Minibinder design against BUD31 homolog 3

The binder covered a largely helical face of Protein BUD31 homolog 3, from Mesangiospermae, where leucine, isoleucine and phenylalanine side chains lay between charged and polar borders. All structures and binding effects described here were computed, and none was measured.

Target sequence: MPKIKTSGVKYPDGWELIEPTLSELHSKMREAENDPHDGRRKCEALWPIFKINHQRSRYLYDLYYNRKEISQELYEFCLDQGHADRNLIAKWKKQGYERLCCLRCIQTRDHNFATTCVCRVPKHLREEQVIECVHCGCKGCASGD

Starting binder, 73 residues: GGEHEELDKELKEQLDYLIEEAKEEGHENVEEYKDYLYDQANSLYNIFKNFKDSPEEAIAKVMQLILELIKSQ

This is the structural model for those sequences.
Amino acid sequence: MPKIKTSGVKYPDGWELIEPTLSELHSKMREAENDPHDGRRKCEALWPIFKINHQRSRYLYDLYYNRKEISQELYEFCLDQGHADRNLIAKWKKQGYERLCCLRCIQTRDHNFATTCVCRVPKHLREEQVIECVHCGCKGCASGD
Amino acid sequence: GGEHEELDKELKEQLDYLIEEAKEEGHENVEEYKDYLYDQANSLYNIFKNFKDSPEEAIAKVMQLILELIKSQ
């Protein structure tokens, strides 16, 4: 839940244009937080939280870097208020990580191959043709997939 | 900014307590996957700590979600 109601904070120009989308994603995150079990497998119970964190972060990232539709001031305001995951966005700016699904996939202690989840292995280099990230359910997030 | 590399002290203390309570209540298998629970809790905390009203609120939500994972076993 972003902390937007800080006293004395003025909203940057353009906030009204993106606020409906951010509010929708906020509501989806609240639903995922409050009802993690919806008949899915146990490993999938928390996938929506990671998926929504990716979605809101990608929305802001694309608006600023790819579409150039928001100012730096509005972009930084959104990051400071917690509307997106600054650490995940930082990884997207690095070559090879442009589509990273979540930060857990590059956490070294979580993976048999030292540094990466199977969803990070390009399709042509892995034996498994159909995969699901155990953390968020993505079907592959290597660059070039 | 990669993974937040250290587990929050308060979060760890509450997780340790929760796991021991779960074992006492009959969830003895929790020991088999407790490392997964710590990693899950840390990841959730890193997501929530930036937009909950306080670190305490973020930890409380993480604890609720971890308990639900344990109960779903």

At the start, Leu44 and Ile47 of the binder's second helix rested on target Ile49 and Phe50, while its third helix ran past target Glu33, Pro36, Leu46 and Lys42. Each step mutated the incumbent, the best design so far, and was compared with it.

The first step paired Glu68→Asp, in the third helix, with Gln73→Met at the binder's end, and predicted binding was unchanged. The shorter Asp68 only grazed target Pro36, and Met73 gave up the glutamine's hydrogen bonds to target Lys42, against which binder Ser72 now packed. Neither mutation was kept.

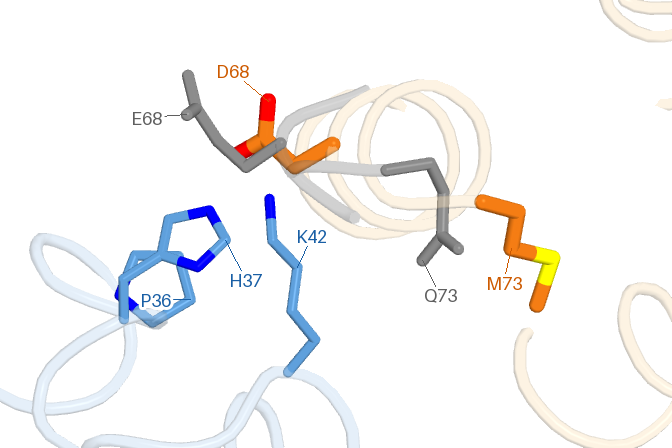
Glu68→Asp and Gln73→Met near target Pro36, His37 and Lys42, with old side chains gray, new ones orange and target residues blue. Only one of the repeated predictions is pictured each time, with dashes for its possible hydrogen bonds; the text follows the consensus of the predictions, so the two can differ.

With Glu68→Lys, predicted affinity rose. The glutamate had merely leaned on target Pro36, whereas the lysine also reached His37 and hydrogen-bonded to the backbone of Ala32 and Asp35. An amine can donate to backbone carbonyls as a carboxylate cannot, which may explain the gain, although the pose shifted and other contacts changed too. This design became the incumbent.

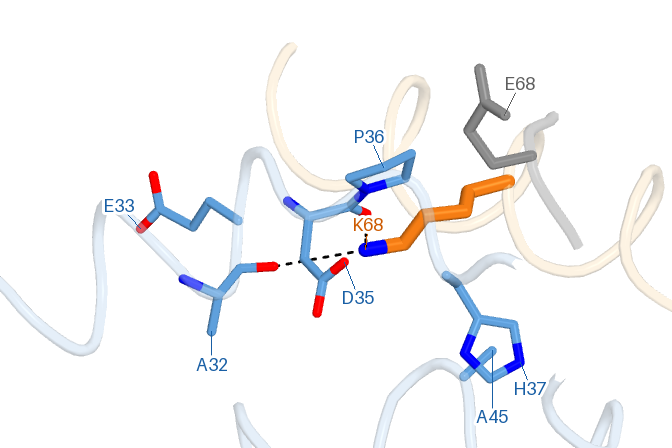
Glu68→Lys beside target Ala32, Asp35, Pro36 and His37.

Asp39→Met, in the second helix, left predicted binding where it was. It removed a salt bridge to target Arg109, but also replaced an unfavorable approach to target Asp110 with packing, and binder Glu5 picked up the arginine. These effects may have cancelled, and Asp39 stayed.

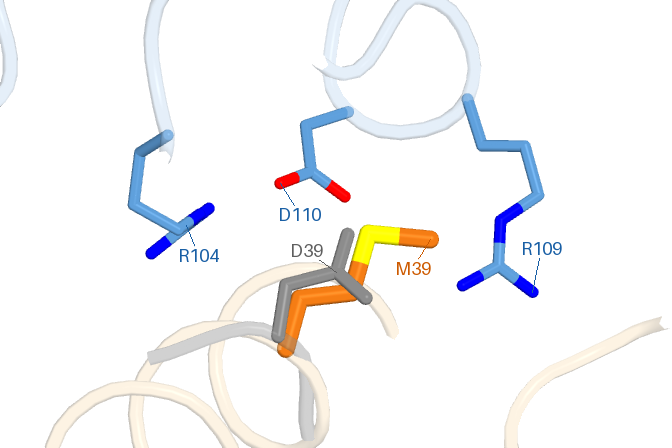
Asp39→Met among target Arg104, Arg109 and Asp110.

Gly2→Trp, near the binder's N-terminus, underperformed in silico and was dropped. The glycine had made no lasting contact, and the tryptophan only brushed target Gln107. Binder Leu69 lost its hold on target Lys42, a distant change that the local contacts did not explain.

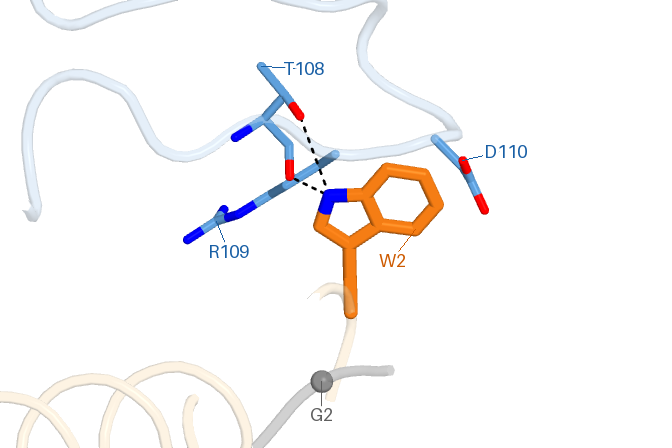
Gly2→Trp near target Thr108, Arg109 and Asp110.

Combining Phe51→Tyr, in the second helix, with Ile70→Ser, in the third, made no appreciable difference to predicted affinity. Tyr51 preserved the ring's packing on target His26, Met29 and Arg56 and added a hydrogen bond to Glu33. Ser70 lacked the isoleucine's backbone hydrogen bond to target Lys42. The incumbent stood.

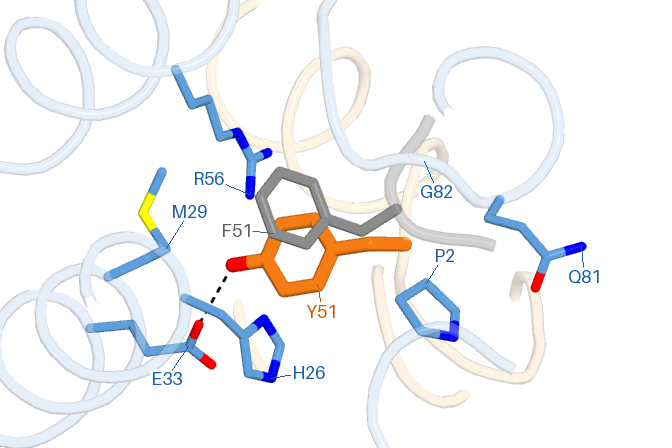
Phe51→Tyr beside target His26, Met29, Glu33 and Arg56.

Ser43→Gln with Leu69→Asn was predicted to impair binding severely, leaving no reliable model of the complex. Ser43 had fitted against target Phe50 and Arg104, and Leu69 against Lys42. Glutamine may have been too large, or asparagine too polar, but the rejected pair did not separate these possibilities.

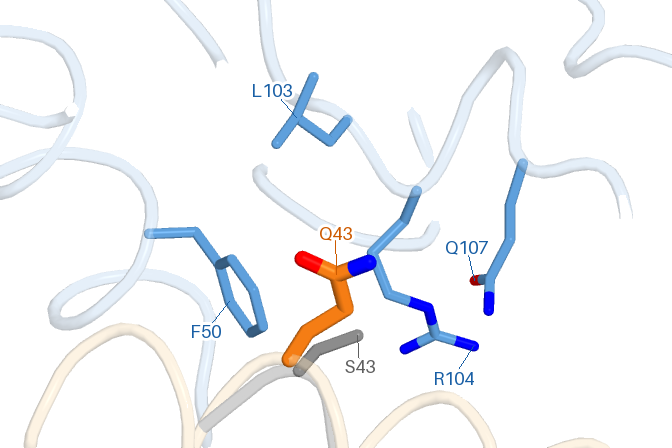
Ser43→Gln near target Phe50, Arg104 and Gln107.

Predicted affinity fell sharply with Leu65→Glu, and the binder could no longer be placed with confidence. This third-helix leucine had touched target Glu33, Leu46 and Ile49. A negative charge beside both an acid and two hydrophobic side chains was the likely problem, and the mutation was discarded.

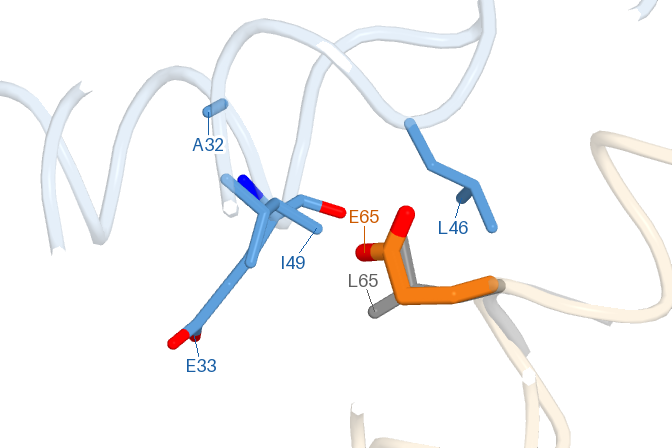
Leu65→Glu facing target Glu33, Leu46 and Ile49.

For Leu44→Asn, predicted binding was greatly reduced, with no dependable pose. Leucine had covered target Ile49 and Phe50 at the center of the interface, where a small amide would presumably fill less space and find no polar partner. Leu44 remained.

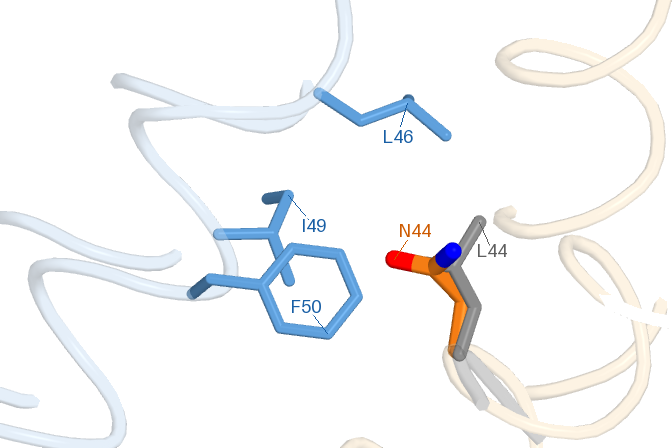
Leu44→Asn against target Leu46, Ile49 and Phe50.

Phe51→Tyr on its own outperformed the incumbent in silico and was adopted. In a shifted pose, the ring stayed on target His26, traded Met29 and Arg56 for Gly82, and hydrogen-bonded to Glu33. Binder Lys52 also regained a salt bridge to that glutamate. The hydroxyl seemed to suit this partly polar rim, and the comparison suggested that Ile70→Ser had earlier masked its benefit.

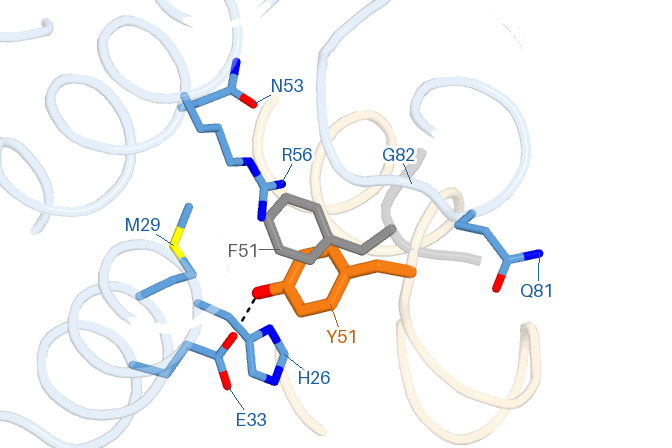
Phe51→Tyr among target His26, Met29, Glu33 and Gly82.

Leu44→Phe underperformed badly in silico and was rejected. The leucine had nestled among target Leu46, Ile49 and Phe50, but the aromatic variant yielded no convincing complex. Together with the asparagine result, this implied that the site needed a particular shape as well as hydrophobicity.

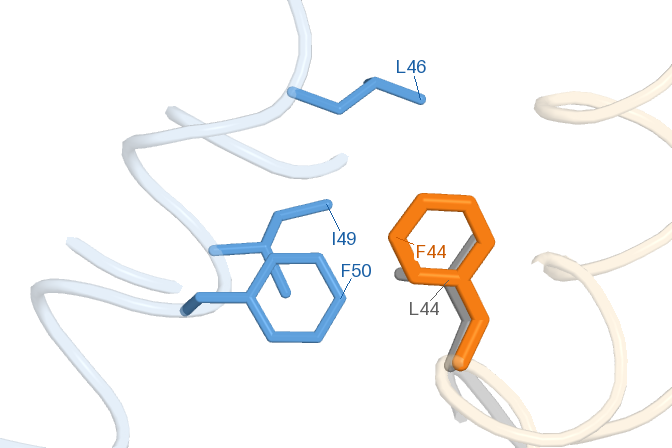
Leu44→Phe against target Leu46, Ile49 and Phe50.

Predicted binding was unchanged by Lys68→Arg. In this incumbent the lysine only skimmed target residues 33 to 35, while the arginine hydrogen-bonded to the Asp35 backbone and packed on Pro36. Either cation appeared to serve at this loop, and lysine was retained.

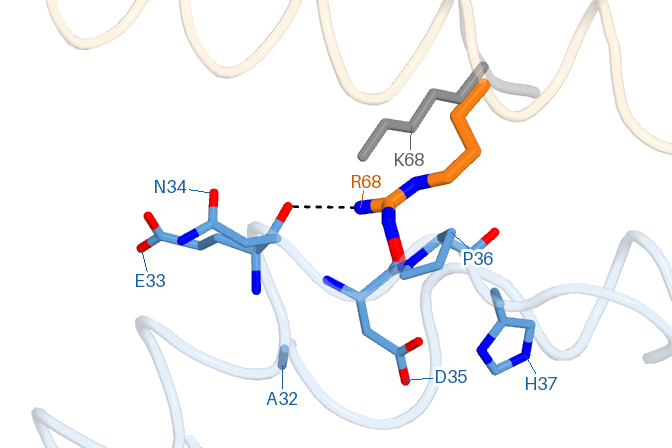
Lys68→Arg along target Glu33, Asn34, Asp35 and Pro36.

When Tyr36→Gln, in the second helix, accompanied Lys68→Arg, predicted affinity fell. Arg68 bonded to the backbone of target Glu33 and Asp35, Gln36 made only glancing contact with target Arg104 and Asp110, and binder Leu69 came off target Lys42. Since arginine alone had been neutral, losing the tyrosine was the likelier cause, though it had made no stable target contact to account for this. Both mutations were set aside.

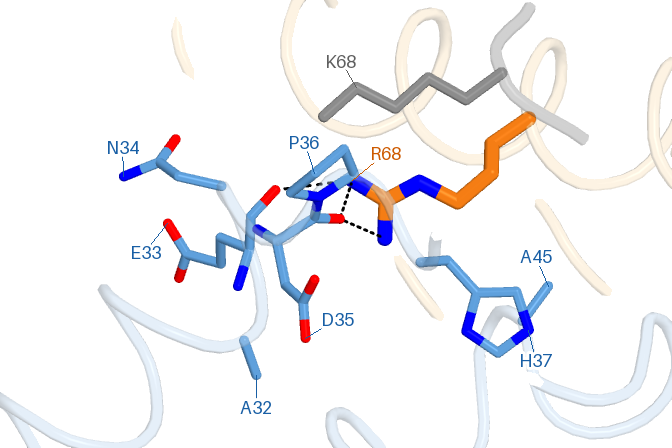
Lys68→Arg near target Glu33, Asp35 and Ala45.

Lys61→Tyr, in the third helix, was predicted to impair binding heavily, and no trustworthy pose emerged. The lysine had lain on target Glu33 and hydrogen-bonded to Asn34. A rigid, neutral ring probably matched this acidic spot less well than a flexible cation, and Lys61 was kept.

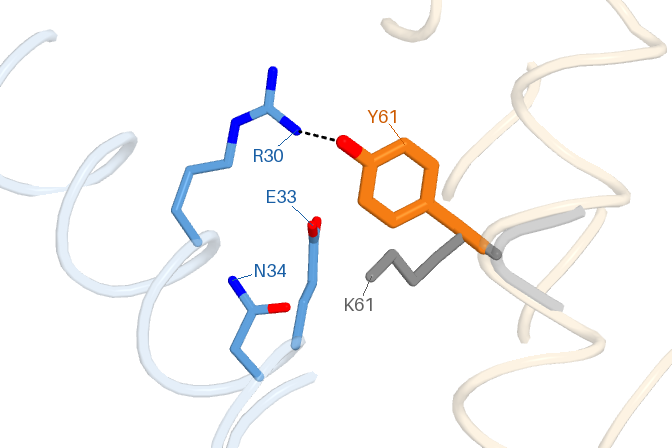
Lys61→Tyr near target Arg30, Glu33 and Asn34.

The third-helix pair Leu65→Gln and Leu69→Val improved predicted binding. Gln65 exchanged the leucine's packing on target Leu46 and Ile49 for a hydrogen bond to the Glu33 backbone, which a neutral amide could donate and the earlier glutamate could not. Val69 still packed on target Lys42 and Leu46 and added a backbone hydrogen bond to Lys42. Binder Tyr33 and Gln64 also gained hydrogen bonds, while Lys52 and Lys61 lost polar contacts. Both mutations were carried forward, with neither isolated as the cause.

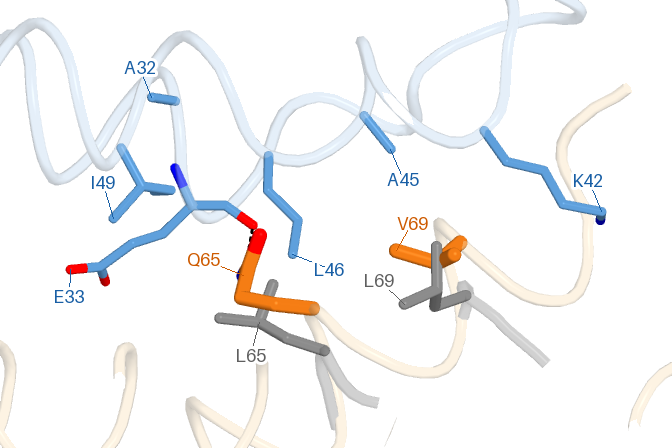
Leu65→Gln and Leu69→Val beside target Glu33, Lys42, Leu46 and Ile49.

Gln64→Arg with Val69→Thr, in the same helix, reduced predicted binding. Arg64 lost the glutamine's hydrogen bonds to target Glu33 and Asn34. Thr69, similar to valine in shape but more polar, held on to target Lys42 and let go of Leu46. Either loss could have been responsible, and the incumbent was unaltered.

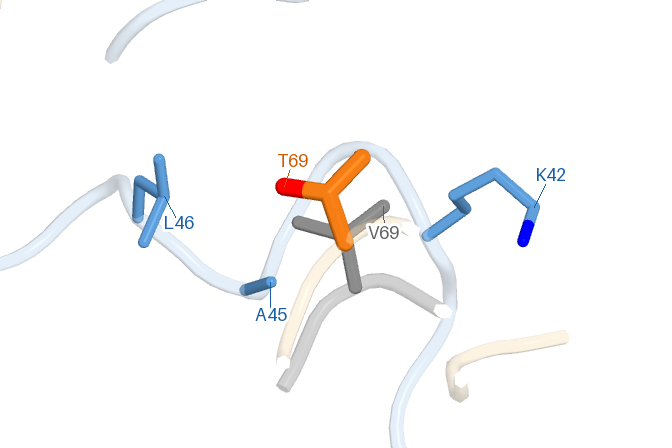
Val69→Thr near target Lys42, Ala45 and Leu46.

Predicted affinity rose with Asp39→Met and Gln40→Asp, in the second helix, and both were kept. The salt bridge to target Arg104 passed from position 39 to Asp40, which still touched target Leu46 but lacked the glutamine's hydrogen bond to His135. Met39 lay along target Arg104, Gln107 and Arg109, and both its backbone and binder Ser43 hydrogen-bonded to Gln107. Methionine alone had been neutral in an earlier background, so the gain may have depended on having an acid next door.

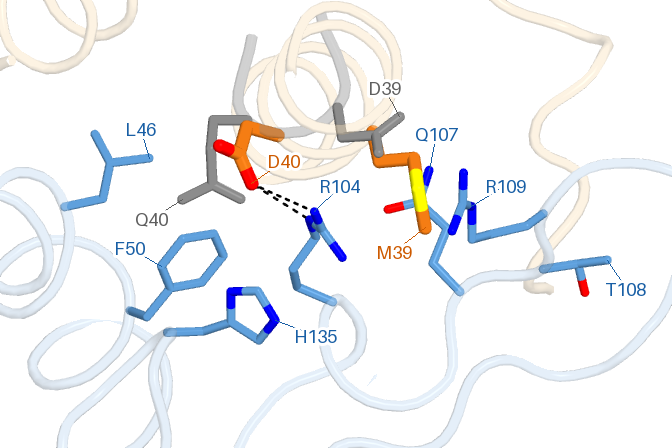
Asp39→Met and Gln40→Asp among target Leu46, Arg104, Gln107 and Arg109.

That design was the best overall, far outperforming the start in silico with a confidently modelled interface. It carried Asp39→Met, Gln40→Asp, Phe51→Tyr, Leu65→Gln, Glu68→Lys and Leu69→Val.

Final binder: GGEHEELDKELKEQLDYLIEEAKEEGHENVEEYKDYLYMDANSLYNIFKNYKDSPEEAIAKVMQQILKVIKSQ

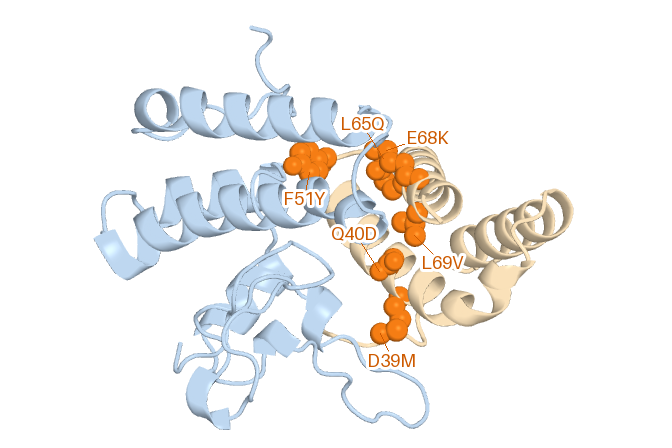
The whole final complex, with the target pale blue, the binder pale orange and side chains that differ from the start as orange spheres.

The predictions favored a closely fitted hydrophobic center over target Leu46, Ile49 and Phe50. Leucine at binder position 44 anchored it, supported by Ile47 and Phe48, which were never varied, and by a small Ser43 and a nonpolar Val69. Along target residues 32 to 35, they favored hydrogen-bond donors: glutamine at 64 and 65 and lysine or arginine at 68 for the backbone, with Lys61 pairing with the Glu33 side chain. Tyrosine at 51 suited the rim formed by target His26, Met29 and Arg56, and Met39 together with Asp40 suited the region around target Arg104.

The predictions argued most strongly against asparagine or phenylalanine at 44, glutamate at 65, tyrosine at 61, and Gln43 combined with Asn69. Tryptophan at 2, Arg64 combined with Thr69, and probably glutamine at 36 and serine at 70 were also changes to avoid.